# Nanobody design against a carboxymuconolactone decarboxylase-like domain-containing protein from Actinomycetota

Target sequence: MDSERRERGLRVLGEVYAADLGITGDKDPYQEITVDHLFADVWTRPGLSIAERRMLVIGVVAALGRADLAELQFSSALARNELTPEQVDEIVVHLTHYVGWPQGSAINDAAQRAIAGHRGDG

Starting nanobody (the binder), numbered sequentially: QVQLVETGGGLVQPGGSLRLSCTASGFNLSTILSTWYRQAPGKQRELVAVIIEFLNFINYTDSVRGRFTISRDNTKNMVYLQMNSLKPEDTAVYYCNVGKRKSWGQGTQVTVSS

The predicted pose of the binder on its target:
Amino acid sequence: MDSERRERGLRVLGEVYAADLGITGDKDPYQEITVDHLFADVWTRPGLSIAERRMLVIGVVAALGRADLAELQFSSALARNELTPEQVDEIVVHLTHYVGWPQGSAINDAAQRAIAGHRGDG
Amino acid sequence: QVQLVETGGGLVQPGGSLRLSCTASGFNLSTILSTWYRQAPGKQRELVAVIIEFLNFINYTDSVRGRFTISRDNTKNMVYLQMNSLKPEDTAVYYCNVGKRKSWGQGTQVTVSS
Repeated sequence: MDSERRERGLRVLGEVYAADLGITGDKDPYQEITVDHLFADVWTRPGLSIAERRMLVIGVVAALGRADLAELQFSSALARNELTPEQVDEIVVHLTHYVGWPQGSAINDAAQRAIAGHRGDG
Repeated sequence: QVQLVETGGGLVQPGGSLRLSCTASGFNLSTILSTWYRQAPGKQRELVAVIIEFLNFINYTDSVRGRFTISRDNTKNMVYLQMNSLKPEDTAVYYCNVGKRKSWGQGTQVTVSS
């Protein structure tokens, strides 16, 4: 096990979701790849920032109709000052025209919950 | 205003078990990313357990690994911490956090003593 890679992956995963993940223990192979490769090596590539990579993920989860995942992404972006509430609204407006109105409506509900939670955390 | 509500604490003998629950009041919050922390008297709040459902990622602080289990109930939008084989060192106020809320609930007191 490469402890530097594991530590980097946990740090970046925690940054992406603005969460404290602690010191990791044993992981199954899927979790190892997630931490040690996806977050340690892919999310850290210099060609796109975390914010830019998150925008890609938001598009994907909107297309998949996963409003619960979209809410997490919006909440994380707001907590990290990657997006303003106004920018979150613009993302929903834009994506609705690509994923359709039923999915756009669900994504908008998720966005409004994330915005409300961000403003209530003051 | 969203408030987190922790329940399930109490006084228990060493070796006993408790199940903590976490809900949010005000809004239905996604529990896909959920954490439990604890704060013992005179100590800083420390991570106990974390779950990120869509990544199948679960982690525990070393002192509770194998004894505590974090879980979610998707249908009830609830987060749980099953605590088994409790030790006096587990005595603390336990707090949950869901999503990326910076506000904390009042917590639930867990006391493990003979």

Every structure and binding outcome here is computed, and none has been measured.

## The hydrophobic contacts of CDR1 and CDR2

How does the starting binder fare with T to G at position 31 and F to M at position 57?

Result: The modelled interface deteriorates. M57 keeps target V35 and reaches I23 and Q31, but gives up F57's contacts with target L10, L13 and L21. G31 only grazes the target. The lost hydrophobic packing may matter, though neither mutation is isolated.

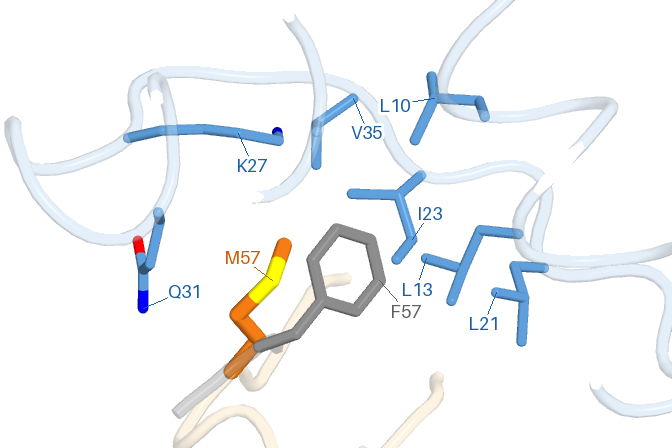
F to M at position 57 near target L10, L13, L21 and V35, with old side chain gray, new orange and target blue. Only one of the repeated predictions is pictured each time, with dashes for its possible hydrogen bonds; the text follows the consensus of the predictions, so the two can differ.

What about F to S at position 57 with I to L at position 58?

Result: Predicted binding is far weaker, and no reliable pose emerges. Small, polar serine probably cannot replace a ring nestled among the target's leucines. The effect on I58's backbone hydrogen bond to target K27 is unknown.

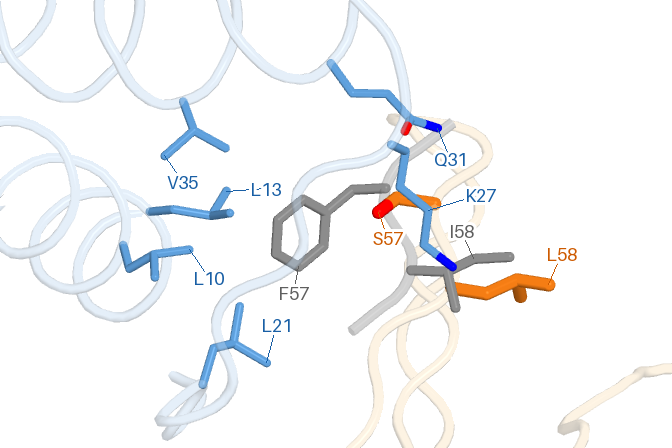
F to S at position 57 and I to L at position 58, near target L13, L21 and K27.

What follows from L to W at position 33 and I to V at position 52?

Result: This design comes out behind in the prediction, with its placement uncertain. In the starting design, L33 touches target A19 and L72, and I52 touches target L13. Tryptophan may crowd its site, or valine may fall short.

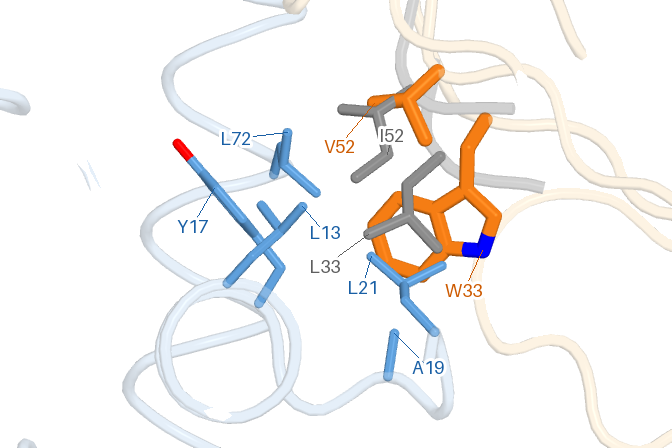
L to W at position 33 and I to V at position 52, near target L13, A19 and L72.

How do F to L at position 27 and F to L at position 57 perform?

Result: The binder is predicted to bind more weakly. Position 27 has no stable contact either way, while L57 merely brushes target L13 and Q31, suggesting it fills the site poorly. The starting design remains the current lead.

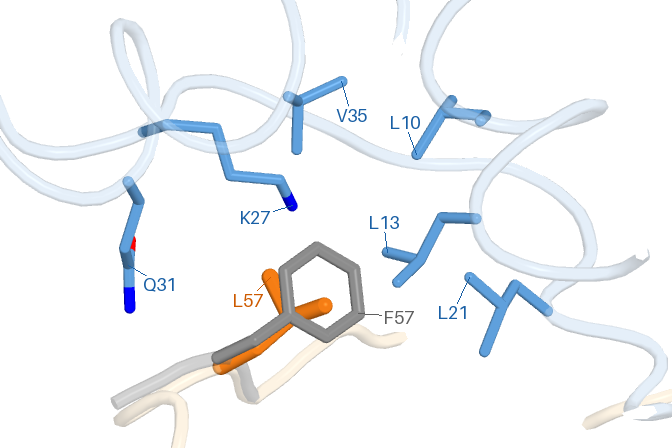
F to L at position 57, near target L13, Q31 and V35.

## The central patch and its rim

What happens with I to L at position 52 and G to N at position 99?

Result: The modelled interface improves, making this the current lead. Binder position 52 trades target L13 for Y17, and N99 rests against target L72, where glycine had no steady contact. Binder S30 and R101 also gain contacts, with target E71 and R113 respectively. Broader coverage plausibly helps.

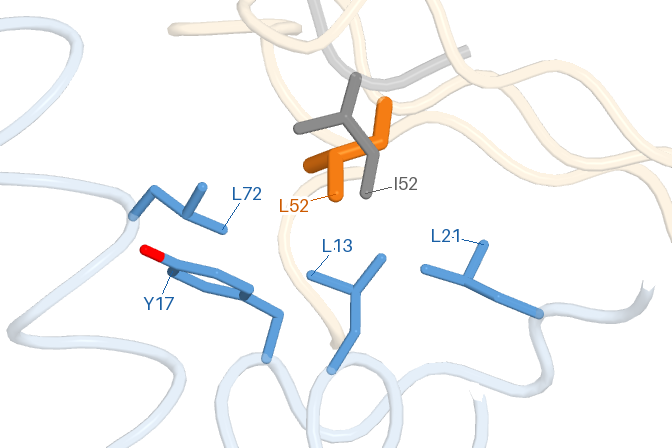
I to L at position 52, near target L13, Y17 and L72.

How does the current lead respond to S to Y at position 30 and N to L at position 59?

Result: It falls behind in the prediction, so both mutations are dropped. Y30 still touches target D68 but loses serine's hydrogen bond to that backbone and its contact with target E71. L59 exchanges target G22 and T24 for I23. These rim positions may prefer small polar groups.

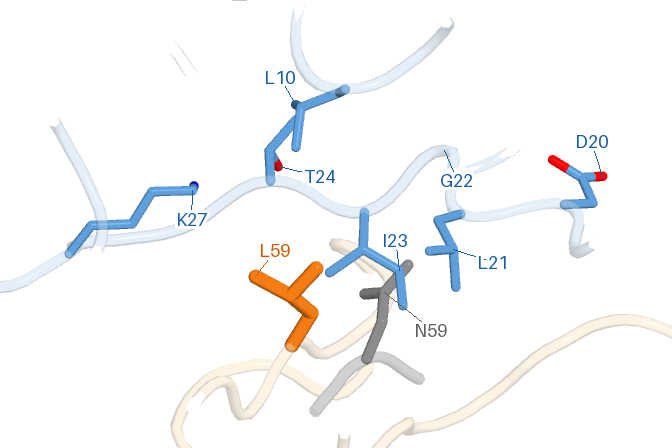
N to L at position 59, near target G22, I23 and T24.

What is the effect of L to I at position 29 with F to M at position 57?

Result: Predicted binding tightens, and this design becomes the current lead. I29 settles against target R113, which leucine only skimmed. Flexible M57 retains target L13, Q31 and V35, and swaps K27 for I23 and T34. Methionine featured in an earlier setback, so its value may depend on the accompanying mutations.

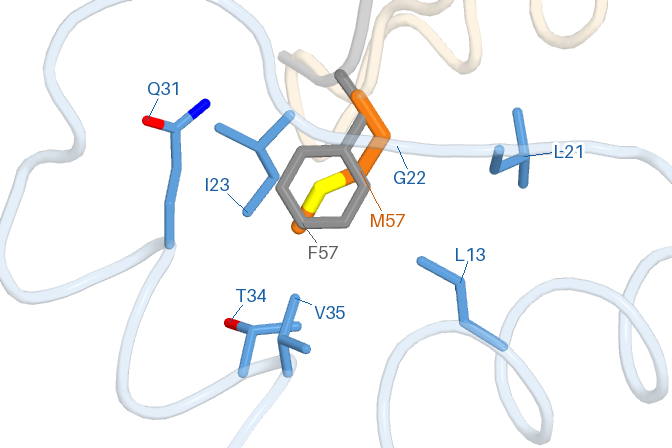
F to M at position 57, near target L13, I23, T34 and V35.

Where do T to G at position 31 and K to L at position 100 leave the design?

Result: It comes out ahead in the prediction and takes over as the current lead. Position 31 makes no lasting contact either way. L100 stays against target A18 but loses lysine's hydrogen bond there and its contact with target A79. Binder I32 regains target L72, and N59 bonds to the backbone of target D20. With gains and losses mixed, the contacts leave the improvement unexplained.

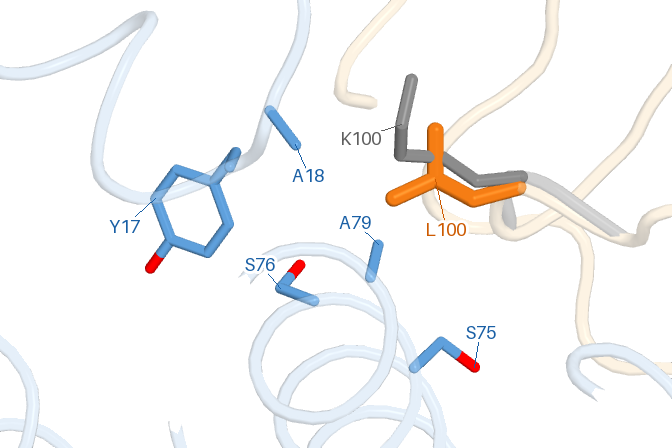
K to L at position 100, near target A18 and A79.

## CDR3 and position 33

What do N to F at position 99 and S to I at position 103 do?

Result: The modelled interface deteriorates sharply, leaving no trustworthy pose. In the current lead, N99 has a backbone hydrogen bond with target S75, and S103 touches target G120. Bulkier hydrophobic side chains may not fit here.

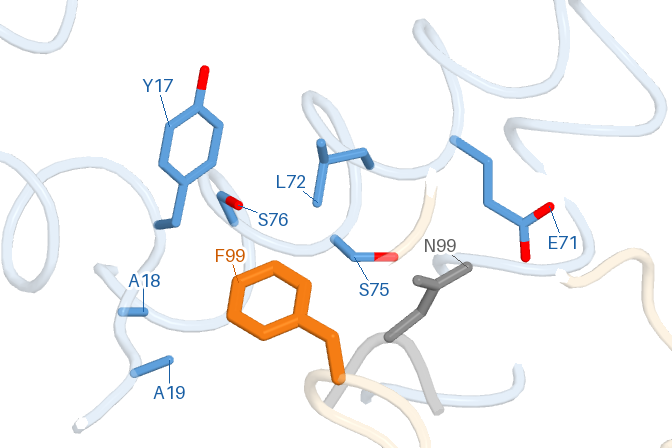
N to F at position 99, near target L72 and S75.

How about L to F at position 33 with K to T at position 102?

Result: This design is predicted to bind much more weakly. F33 keeps target L72 and trades A19 for Y17 and L21, while binder L52 loses target Y17, as though displaced by the ring. T102 bonds to target D121, giving up lysine's backbone pairing with target G117.

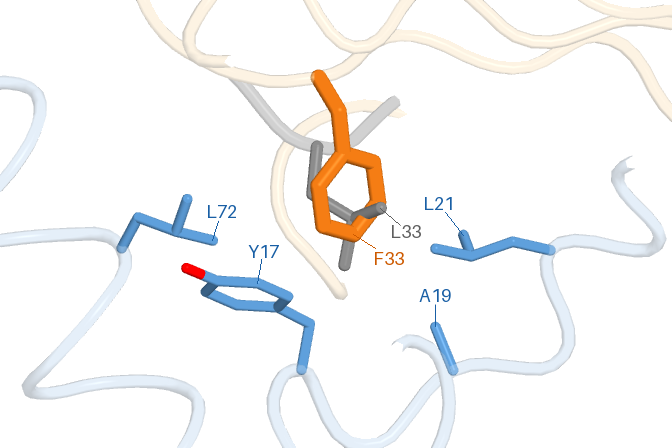
L to F at position 33, near target Y17, A19, L21 and L72.

What comes of S to N at position 30 and L to I at position 33?

Result: The prediction puts it far behind. N30 loses target D68, I33 loses target A19, and binder L52 again leaves target Y17. A new salt bridge from binder R101 to target E71 does not rescue the design. Side-chain shape may matter at position 33 as much as size.

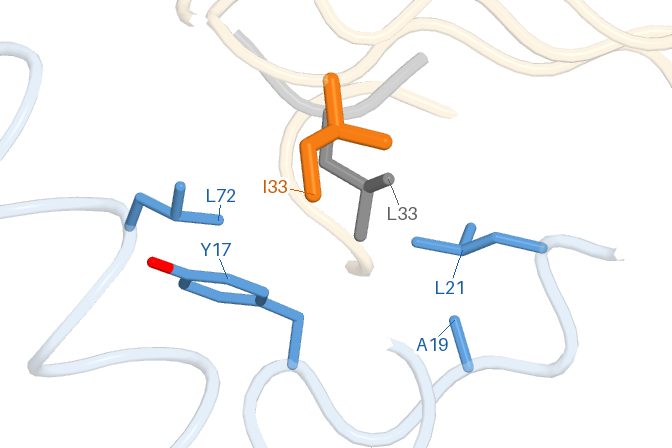
L to I at position 33, near target A19 and L72.

And N to Y at position 99 with K to Q at position 102?

Result: Predicted binding weakens greatly, with no dependable pose, so the current lead stands. There, N99 meets target S75 and K102 meets target G117 and H118. A ring at position 99 is again suspect, but glutamine may share the blame.

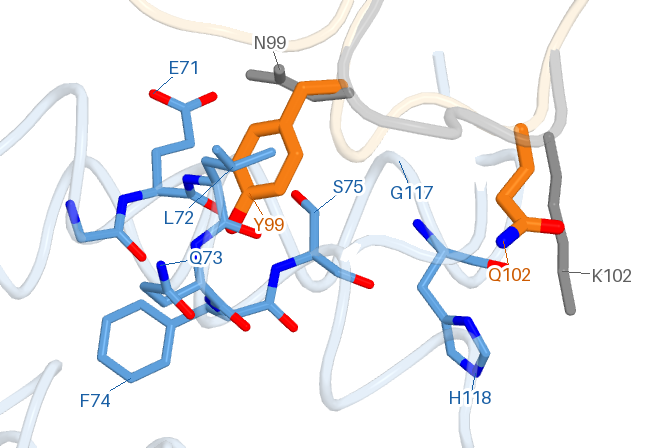
N to Y at position 99 and K to Q at position 102, laid onto the earlier design's pose near target S75, G117 and H118.

## The core and its flanking loops

What changes with I to A at position 32 and I to T at position 58?

Result: The modelled interface improves, and both mutations enter the current lead. A32 gives up target D68, L69 and L72, and T58 loses backbone hydrogen bonds with target G22 and T24. However, binder V2 reaches target R113, F27 reaches target E71, and S30 hydrogen-bonds to target D68. Trimming side chains may let the binder seat differently.

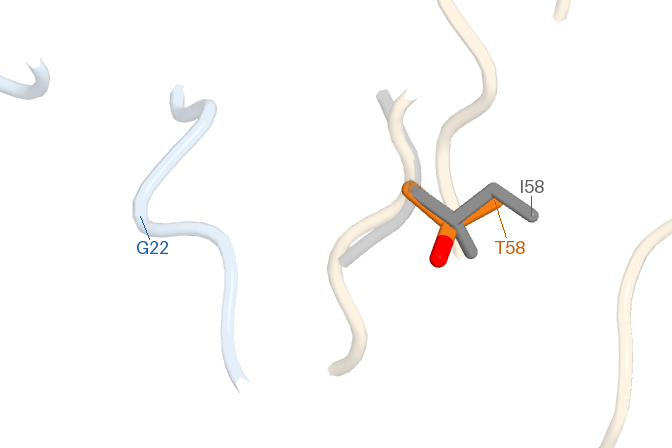
I to T at position 58, near target G22.

How does the design fare with M to F at position 57 and N to F at position 99?

Result: It comes out behind in the prediction. F57 keeps methionine's contacts and adds target L13 and I23. F99 trades target S75 for E71, while binder F27 loses that glutamate. Extra packing is no guarantee of improvement, and the ring at position 99 may be responsible.

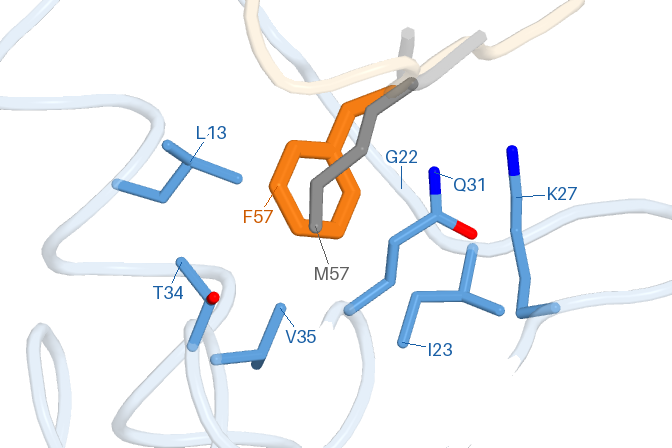
M to F at position 57, near target L13, I23, T34 and V35.

What results from L to P at position 33 and S to N at position 103?

Result: The modelled interface deteriorates badly, and the pose moves. P33 keeps target A19 and adds Y17, and N103 engages target D121, but the binder's V2, F27 and S30 contacts with target R113, E71 and D68 vanish. Proline's rigid backbone may reshape CDR1.

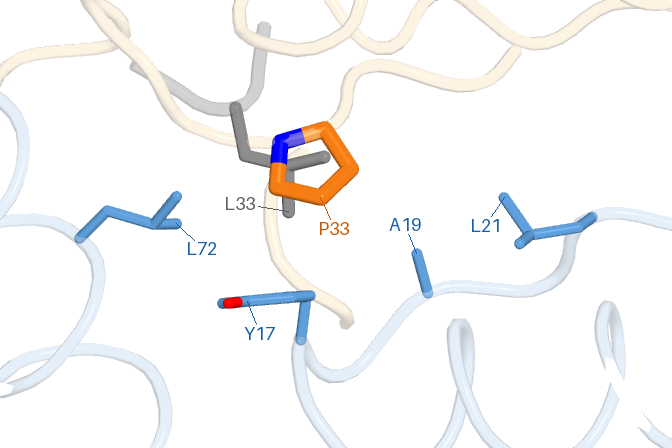
L to P at position 33, near target Y17 and A19.

What about L to F at position 52 with L to E at position 55?

Result: Weaker binding is predicted, and the current lead stays. F52 touches the same target residues as leucine: Y17, L21 and L72. E55 loses target F39 and the backbone bond with Q31, while binder F54 leaves target Y17, L69 and L72. A charge probably suits this hydrophobic spot poorly, although F52 could also crowd F54.

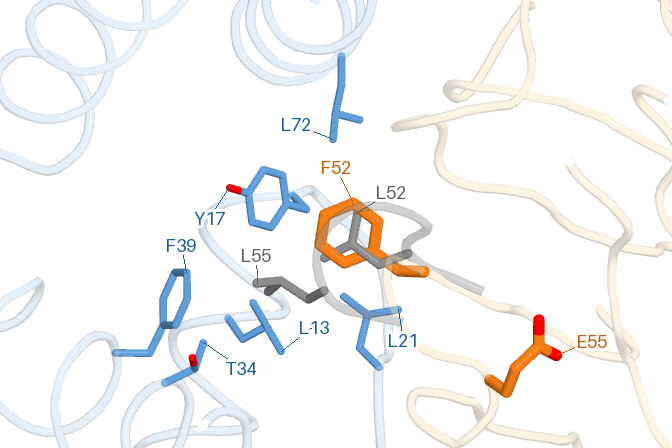
L to F at position 52 and L to E at position 55, near target Y17, F39 and L72.

## The whole interface

The best design overall carries I29, G31, A32, L52, M57, T58, N99 and L100. It comes out far ahead of the start in the prediction, with a confidently modelled interface.

Final sequence: QVQLVETGGGLVQPGGSLRLSCTASGFNISGALSTWYRQAPGKQRELVAVILEFLNMTNYTDSVRGRFTISRDNTKNMVYLQMNSLKPEDTAVYYCNVNLRKSWGQGTQVTVSS

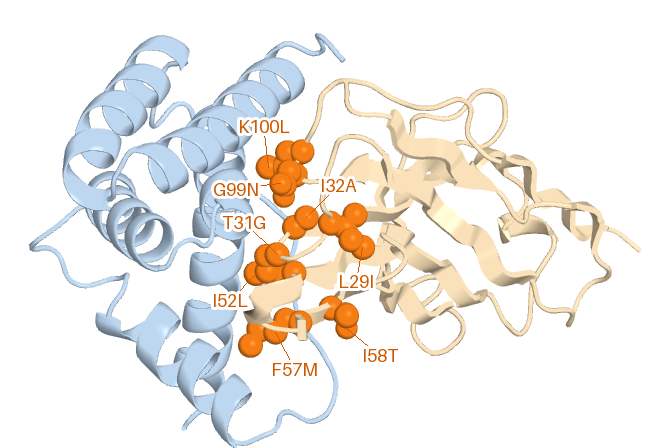
The final complex, with target pale blue, binder pale orange and side chains that differ from the start as orange spheres.

Because mutations come in pairs, single-position preferences are inferences. The predictions favor a hydrophobic CDR2 core: binder V50, L52 and F54 covering target Y17, L21, L69 and L72, L55 against target F39, and methionine or perhaps phenylalanine at position 57 against target V35. They also favor leucine at binder position 33, beside target A19, since every design replacing it falls behind.

Around the core, they favor compact polar residues: binder S30 at target D68, N59 at target D20, and N99 at target L72 and S75. Binder R101 and K102 hold the target's C-terminal stretch through hydrogen bonds to its backbone, and positions 31 and 32 can be small. The predictions argue against rings at position 99, charge at position 55, serine or leucine at position 57, and adding bulk merely to gain contacts.